Mutating an antibody Fv against a MerR family regulator

An arginine juts from the start of a short, tyrosine-rich helix in our target, a MerR family transcriptional regulator from an Anaerolineae bacterium. All the structures and outcomes here come from computation, and none from experiment.

Here is the target: MYTIGQVGELAQLSRSTLLYYDRIGLLSPSDKSPAGYRLYSEADLARLERIRTYRAAGLSLERIGVLLEADDADHLTQALEARLIALNQEIQQLREQQRLVLDLLGQAPYFIQGRVLDKSSWTALLREAGLDDAALHR

And here is the starting Fv, our first lead: VH: QVQLVQSGAEVKKPGSSVKVSCKASGYNFTKHDINWVRQAPGQGLEWMGWINPKIDVTYYNPKFKGRVTITADKSTSTAYMELSSLRSEDTAVYYCARDDNDSVLAYWGQGTTVTVSS VL: DIVMTQSPDSLAVSLGERATINCRSSQSLQNSDEIDYMEWYQQKPGQPPKLLIYKVSTRASGVPDRFSGSGSGTDFTLTISSLQAEDVAVYYCFHFDEGGGTFGGGTKVEIK

In silico complex, binder last:
């Protein structure tokens, strides 16, 4: 059994956050000491690790709570597939922004402090900033 | 070292809103919670709410429910507190404070004076 | 809601003498840890508050040994064993639980 302080150390979460998880029913301690202190089991730590993993994948706490209560592989698969679709859409949007920036850099003599810079000058500046040749060739 | 730098003093009319910023430096912004505390002139301290920037979760003192919004911008390491529908009794110094896991308000900003006058 | 009641509201103590500040909670502060969660903050005139004590009795880094905390359940005490001139301040107790944070009303400590 683990105290809230021990769980906070292991999971690198504040006491305030663990208290919030208990308040909303997302993670509640399995037991209490005779004095009433929260005690977390090994199963509670496993549940916390699942919460941390789903958060890292970008799921909301509300959605995670529903998935953990349902304990249903079909609902989890559906949620992860929906998240993957959303991630792919975000990647496409970011790639379009990247293409736009590269296009603007090719035309940027009119947009940078009144100075005219050609593509070779911009390439040199971006290499100085740490971009490699693969990134610069699109 | 850990530093919290808040935006400057504000003078507001009743019914308006104020948004105070808290720029954090000297640590990984997402590793710690930010709390907001206020202090009316000659009065004690009052906890307003907190944010965990890592998981983007907030919790507010029920006294301020519906009027306070706490946000964080990870890209600038900045937390914000917005208080709406301002009243004269909202005149106070507003502080941000960072936790230290075992303690809730371990590091404090310099404070932001907000004056609400008609 | 938890109410934190500090006493006295103000306290005048001679240099080098003991200052004692009490904080009482409306409910037991015991929670999921083996110790109570109570924090003490010092606020000097014109300055933001500063953490002195957390977990009832643990001094924050850089806090002099003359500051000590004690108590359990509903009754907590901050003691300054030998008051120094730089200890003139307002002192606040504070508790944080699943309902959020609550400060005591504060105790002003002065040199007599």
């Amino acid at each position: 059994m683990y105290t809230i302080g021990q769980v906070g150390e292991l999971a690198q979460l504040s006491r305030s956050t663990l208290l919030y998880y208990d308040r909303i029913g997302l993670l509640s301690p399995s037991d209490k000491s005779p004095a009433g202190y929260r005690l977390y089991s090994e199963a509670d730590l496993a549940r916390l690790e699942r919460i941390r993993t789903y958060r890292a994948a970008g799921l909301s706490l509300e959605r995670i709570g529903v998935l953990l209560e349902a304990d249903d592989a079909d609902h989890l698969t559906q949620a992860l597939e929906a998240r993957l679709i959303a991630l792919n859409q975000e990647i496409q949007q970011l790639r379009e922004q990247q293409r736009l920036v590269l296009d603007l850099l090719g035309q940027a003599p009119y947009f940078i402090q009144g100075r005219v810079l050609d593509k070779s000058s911009w390439t040199a500046l971006l290499r100085e900033a740490g971009l490699d040749d693969a990134a610069l060739h699109r | 070292q850990v530093q919290l730098v808040q935006s400057g003093a504000e003078v507001k009319k009743p019914g308006s809103s104020v948004k105070v910023s808290c720029k954090a430096s000297g640590y990984n912004f997402t590793k710690h919670d930010i709390n907001w505390v206020r202090q009316a002139p000659g009065q004690g301290l009052e906890w307003m709410g907190w944010i965990n920037p890592k998981i983007d979760v907030t919790y507010y003192n029920p006294k301020f429910k519906g009027r306070v919004t706490i946000t964080a911008d990870k890209s600038t390491s900045t937390a914000y507190m917005e208080l709406s529908s301002l009243r004269s009794e909202d005149t106070a110094v507003y502080y941000c404070a960072r936790d230290d896991n075992d303690s809730v308000l371990a590091y404090w900003g310099q404070g932001t004076t907000v004056t609400v006058s008609s | 809601d938890i109410v934190m009641t500090q006493s006295p509201d103000s306290l005048a103590v001679s240099l080098g003498e003991r200052a004692t500040i009490n904080c009482r909670s409306s409910q037991s502060l015991q929670n999921s840890d083996e110790i109570d969660y109570m924090e003490w903050y010092q606020q000097k005139p014109g300055q933001p508050p500063k953490l002195l004590i957390y977990k009832v009795s643990t001094r924050a880094s850089g806090v002099p040994d003359r500051f000590s905390g004690s108590g359990s359940g509903t009754d907590f005490t901050l003691t300054i064993s030998s008051l120094q001139a730089e200890d003139v301040a307002v002192y606040y107790c504070f508790h944080f639980d699943e309902g959020g944070g609550t400060f005591g009303g504060g105790t002003k400590v002065e040199i007599k």

Numbering is sequential along each chain. Antibody residues carry VH or VL, and all others belong to the target. That arginine is Arg15, and its helix runs on to Arg23. VH CDR2 lies against the helix, while VL CDR1 and CDR3 reach the neighbouring strand residues Tyr37 and Arg38.

1. We begin with VH D33V, VH N52Y and VL D33T, a mutant thought to be far less able to bind the target. In the lead, VH Asp33 hydrogen-bonds to Ser14, VH Asn52 hydrogen-bonds to Thr17, and VL Asp33 only grazes the surface. Valine cannot replace the bond to Ser14, but with no reliable pose and three simultaneous mutations, the cause stays open.

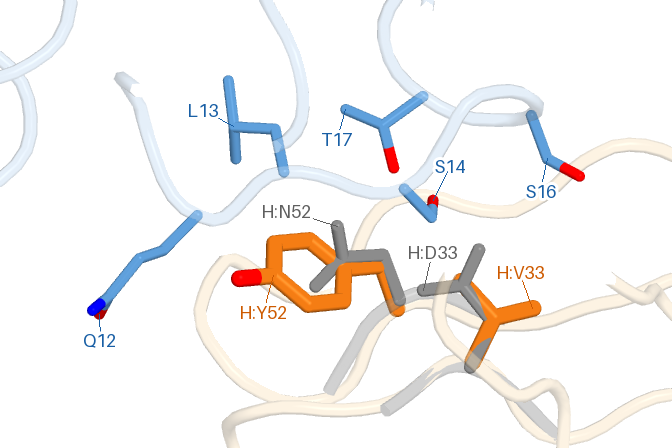
VH N52Y and D33V laid onto the earlier pose near Ser14 and Thr17, with old side chains gray, new ones orange and target residues blue. Here and below, any dashes link polar atoms that lie close in one sampled model; a bond that most other predictions lack is treated as absent in the text.

2. Were the lead to take on VH D56N, VL D36L and VL E98Q, we would expect a loss of binding. VL Glu98 rests on Leu19 and forms a salt bridge with Arg38, whereas the two aspartates make little or no contact. Each mutation removes a negative charge, but the mutant's placement is too uncertain to say which matters.

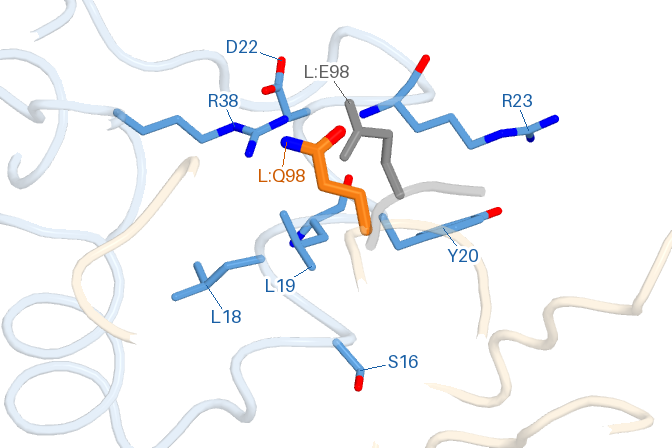
VL E98Q laid onto the earlier pose, near Leu19, Arg23 and Arg38.

3. The VL E98Y mutation, alone in CDR3, leaves predicted affinity about where it is. Tyrosine gives up the Arg38 salt bridge, keeps Leu19, and adds packing and a backbone hydrogen bond with Arg23. VL Ser32 also slips off Tyr37. Gains and losses seem to cancel, and we keep the starting design.

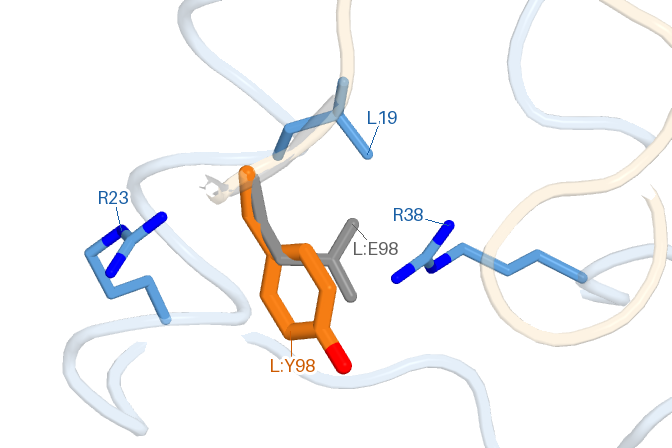
VL E98Y with Leu19, Arg23 and Arg38.

4. In the presence of VH V57H, VL Q30W and VL E98Q, modelled binding appears diminished. VH Val57 sits against Tyr20 and Leu61, VL Gln30 against Tyr37, and VL Glu98 beside Arg38. A polar histidine may suit the valine's greasy patch poorly, though without a trustworthy pose we cannot separate it from its companions.

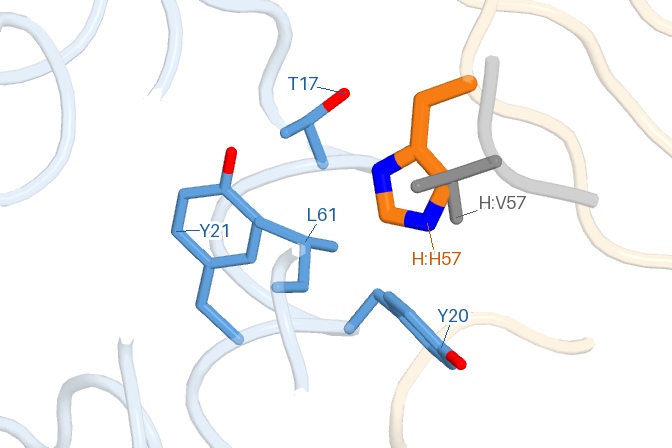
VH V57H with Thr17, Tyr20, Tyr21 and Leu61.

5. Carrying VH I55T, Y59F and D99G, the Fv is predicted to be a much weaker binder than the current lead. VH Ile55 packs against Tyr21, VH Tyr59 lies along Arg23 and hydrogen-bonds to it, and VH Asp99 merely brushes Ser14. No dependable pose emerges. Threonine offers less hydrophobic surface and phenylalanine lacks the hydroxyl, so either might contribute.

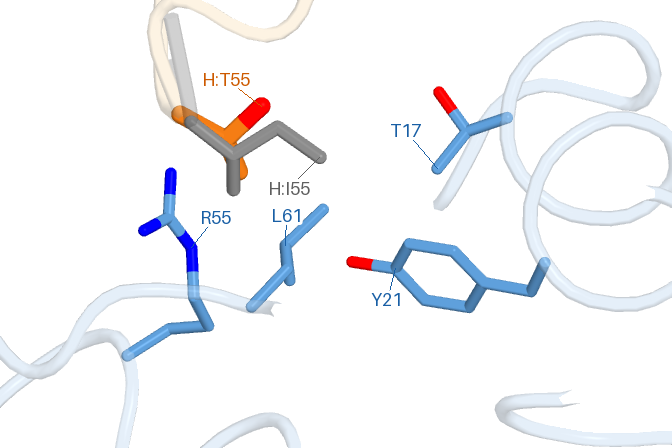
VH I55T with Thr17, Tyr21, Arg55 and Leu61.

6. The mutant with VH D56W, VH V57F and VL D33T is computed to be far less able to bind. Both aspartates make only glancing contact, while VH Val57 fits against Tyr20 and Leu61. Two large, adjacent rings could crowd CDR2, but that is a guess, since the model finds no convincing arrangement.

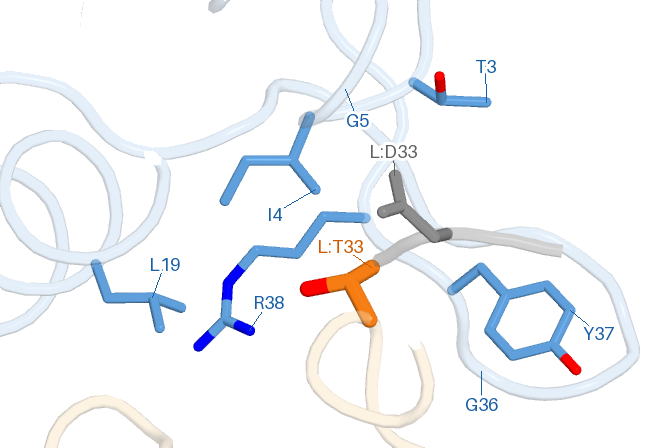
VL D33T laid onto the earlier pose, near Ile4, Tyr37 and Arg38.

7. Were we to introduce VH D56P, VL D33S and VL E34D, the predicted result would be an improvement in binding. The new proline and serine touch the target as lightly as their predecessors, but VL position 34 trades packing on Tyr37 for a hydrogen bond to the Arg38 backbone. CDR1 shifts its grip: VL Gln30 and Ser32 release Tyr37, and VL Ile35 and Asp36 take it up. VL Ser32 also leaves Arg38, and VH Ile55 gains Leu61. The three mutations share the credit, and all enter the current lead.

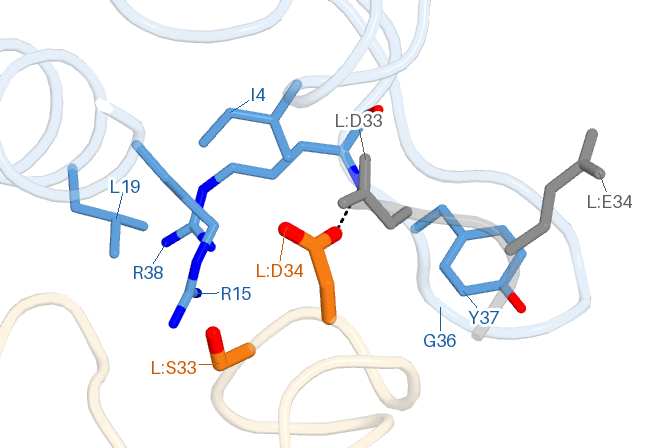
VL D33S and E34D near Tyr37 and Arg38, with the old binder laid onto the new pose.

8. The VH I55Y mutation severely compromises predicted affinity. The isoleucine nestles against Tyr21 and Leu61, and its backbone hydrogen-bonds to Arg55. With tyrosine, the model cannot place the Fv reliably. I infer that a long, rigid ring fits badly where a compact, branched side chain sits comfortably.

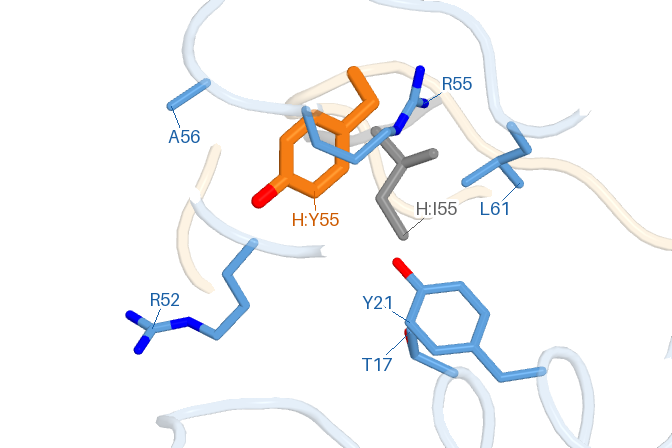
VH I55Y with Tyr21, Arg55 and Leu61.

9. With VL N31Q, D36S and Y37H, computed binding appears reduced. In the current lead, VL Asn31 skims Lys32, VL Asp36 hydrogen-bonds to the target's Tyr37, and VL Tyr37 leans on Ile4 and Arg15. Shorter side chains at the last two positions may fall short of those partners, although the pose is too uncertain to tell.

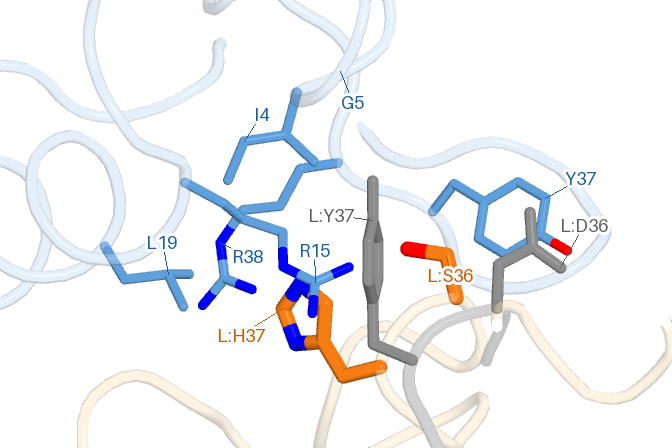
VL Y37H and D36S near the target's Ile4, Arg15 and Tyr37.

10. Carrying VL E98Y, now on the revised lead, the Fv is probably a much stronger binder in the model. The glutamate's salt bridge with Arg38 gives way to packing on Asp22 and Arg23, plus a backbone hydrogen bond to Arg23. Meanwhile VH Asn52 gains a hydrogen bond to Ser14, and VH Ile55 moves from Tyr21, Arg55 and Leu61 toward Leu13 and Thr17. This mutation was neutral in mutant 3, so its value apparently depends on the mutations adopted since. We carry it forward.

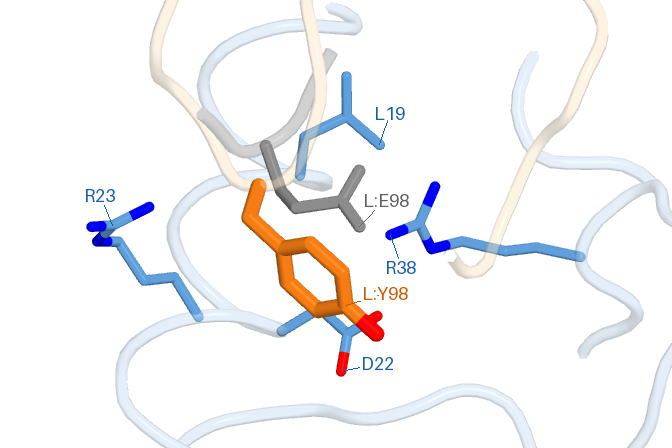
VL E98Y with Leu19, Asp22, Arg23 and Arg38.

11. The VH D33I mutant is thought to be far less able to bind. This CDR1 aspartate now hydrogen-bonds to both Ser14 and Ser16, where the helix begins. Isoleucine has no polar group to offer those hydroxyls, which plausibly explains why no stable pose is found.

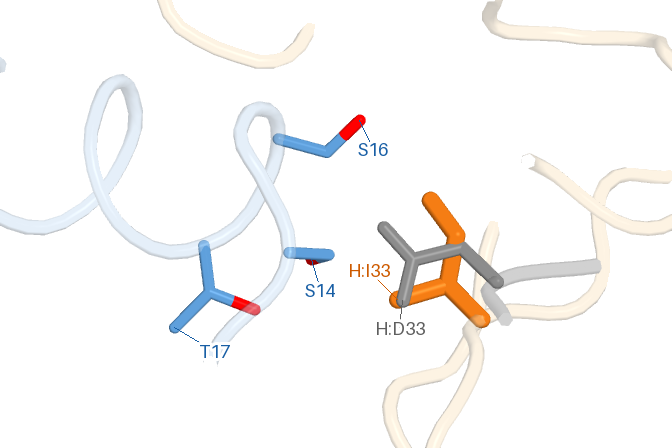
VH D33I with Ser14, Ser16 and Thr17.

12. Were the current lead to acquire VH Y59L, VL D36W and VL D97E, we would expect a large loss of binding. Each position has a job: VH Tyr59 contacts Tyr20 and Arg23, VL Asp36 bonds to Tyr37, and VL Asp97 forms a salt bridge with Arg38. Glutamate keeps the charge but changes its reach, and the other two lose their original polar groups. Lacking a credible pose, we cannot divide the blame.

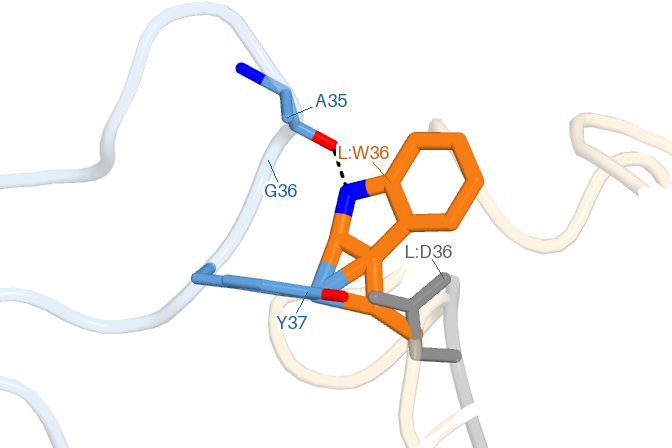
VL D36W with the target's Ala35, Gly36 and Tyr37.

13. The VL D97Y mutation sharply lowers predicted affinity. The Arg38 salt bridge disappears, replaced by a backbone hydrogen bond to Arg23. VL Tyr98 also loses Asp22, and VH Asn52 loses Ser14. With the neighbouring glutamate already gone, this aspartate is probably the charge partner that Arg38 depends on.

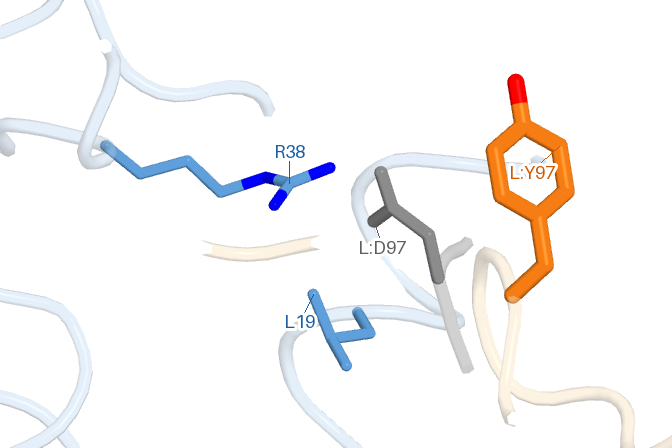
VL D97Y with Leu19 and Arg38.

14. In the presence of VH D33S, modelled binding appears greatly diminished. Serine can form hydrogen bonds, yet it is shorter than the aspartate that engages Ser14 and Ser16, and it is uncharged. Again the pose is unresolved. Polarity alone seems insufficient, so the carboxylate's reach or charge likely matters.

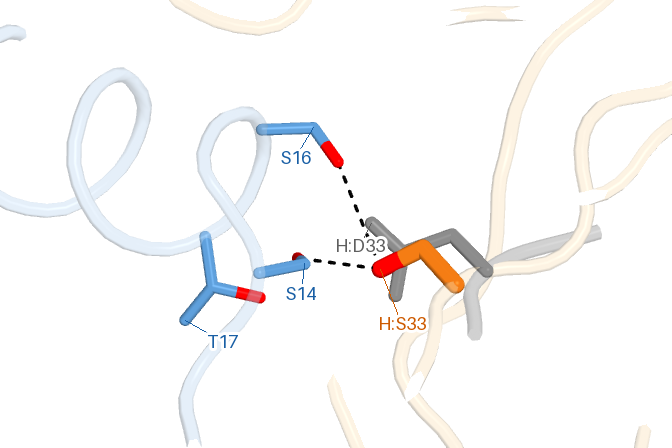
VH D33S with Ser14, Ser16 and Thr17.

15. Carrying VH N52F, the Fv is predicted to be a stronger binder than the current lead. The asparagine's hydrogen bonds to Ser14 and Thr17 are exchanged for a ring lying on Leu13 and Ser14, and VH Ile55 lets go of Thr17. Covering the hydrophobic leucine presumably outweighs the lost bonds. We keep this mutation.

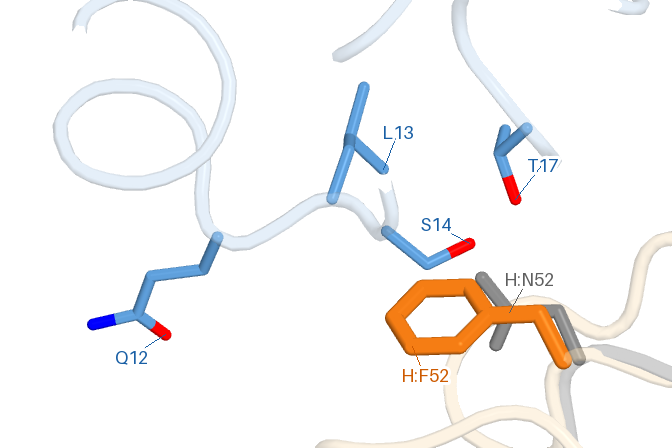
VH N52F with Gln12, Leu13, Ser14 and Thr17.

The best design overall is mutant 15, which combines VH N52F and D56P with VL D33S, E34D and E98Y. It is predicted to bind far better than the starting Fv, with a confidently modelled interface.

Here is its sequence: VH: QVQLVQSGAEVKKPGSSVKVSCKASGYNFTKHDINWVRQAPGQGLEWMGWIFPKIPVTYYNPKFKGRVTITADKSTSTAYMELSSLRSEDTAVYYCARDDNDSVLAYWGQGTTVTVSS VL: DIVMTQSPDSLAVSLGERATINCRSSQSLQNSSDIDYMEWYQQKPGQPPKLLIYKVSTRASGVPDRFSGSGSGTDFTLTISSLQAEDVAVYYCFHFDYGGGTFGGGTKVEIK

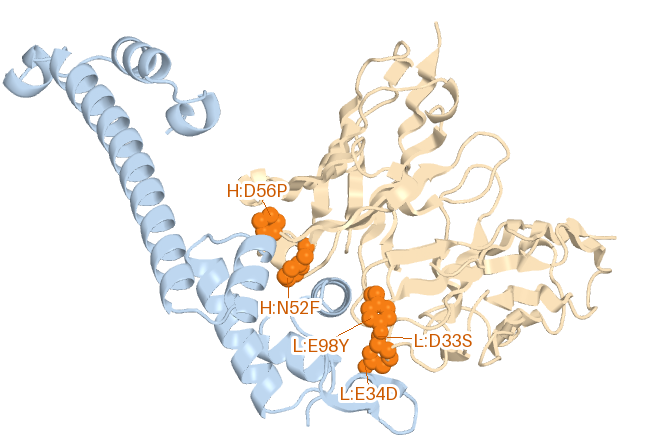
The whole final complex, with the target pale blue, the binder pale orange and side chains that differ from the start as orange spheres.

So what does this target want? The predictions favor well-placed carboxylates at its polar sites: VH Asp33 for Ser14 and Ser16, and VL Asp97 for Arg38. VH Asp102 likewise pairs with Arg15, and VL Asp1 with Arg23, though neither is tested here.

Along the helix and the loop before it, they favor aromatic rings. VH Phe52 covers Leu13, and VL Tyr98 lies on Asp22 and Arg23, a benefit seen only with VH Pro56, VL Ser33 and VL Asp34 in place. VH Trp50, VH Tyr59 and VL Phe96 complete the packing against Ser16, Thr17, Leu19, Tyr20 and Arg23. Compact hydrophobic side chains appear to suit VH position 55 and, on weaker evidence, position 57.

The predictions argue against replacing VH Asp33 with a hydrophobic or small neutral residue, against trading VL Asp97 for tyrosine, and against a tyrosine at VH position 55. A ring seems to help only where it has a surface to lie on and displaces no essential partner.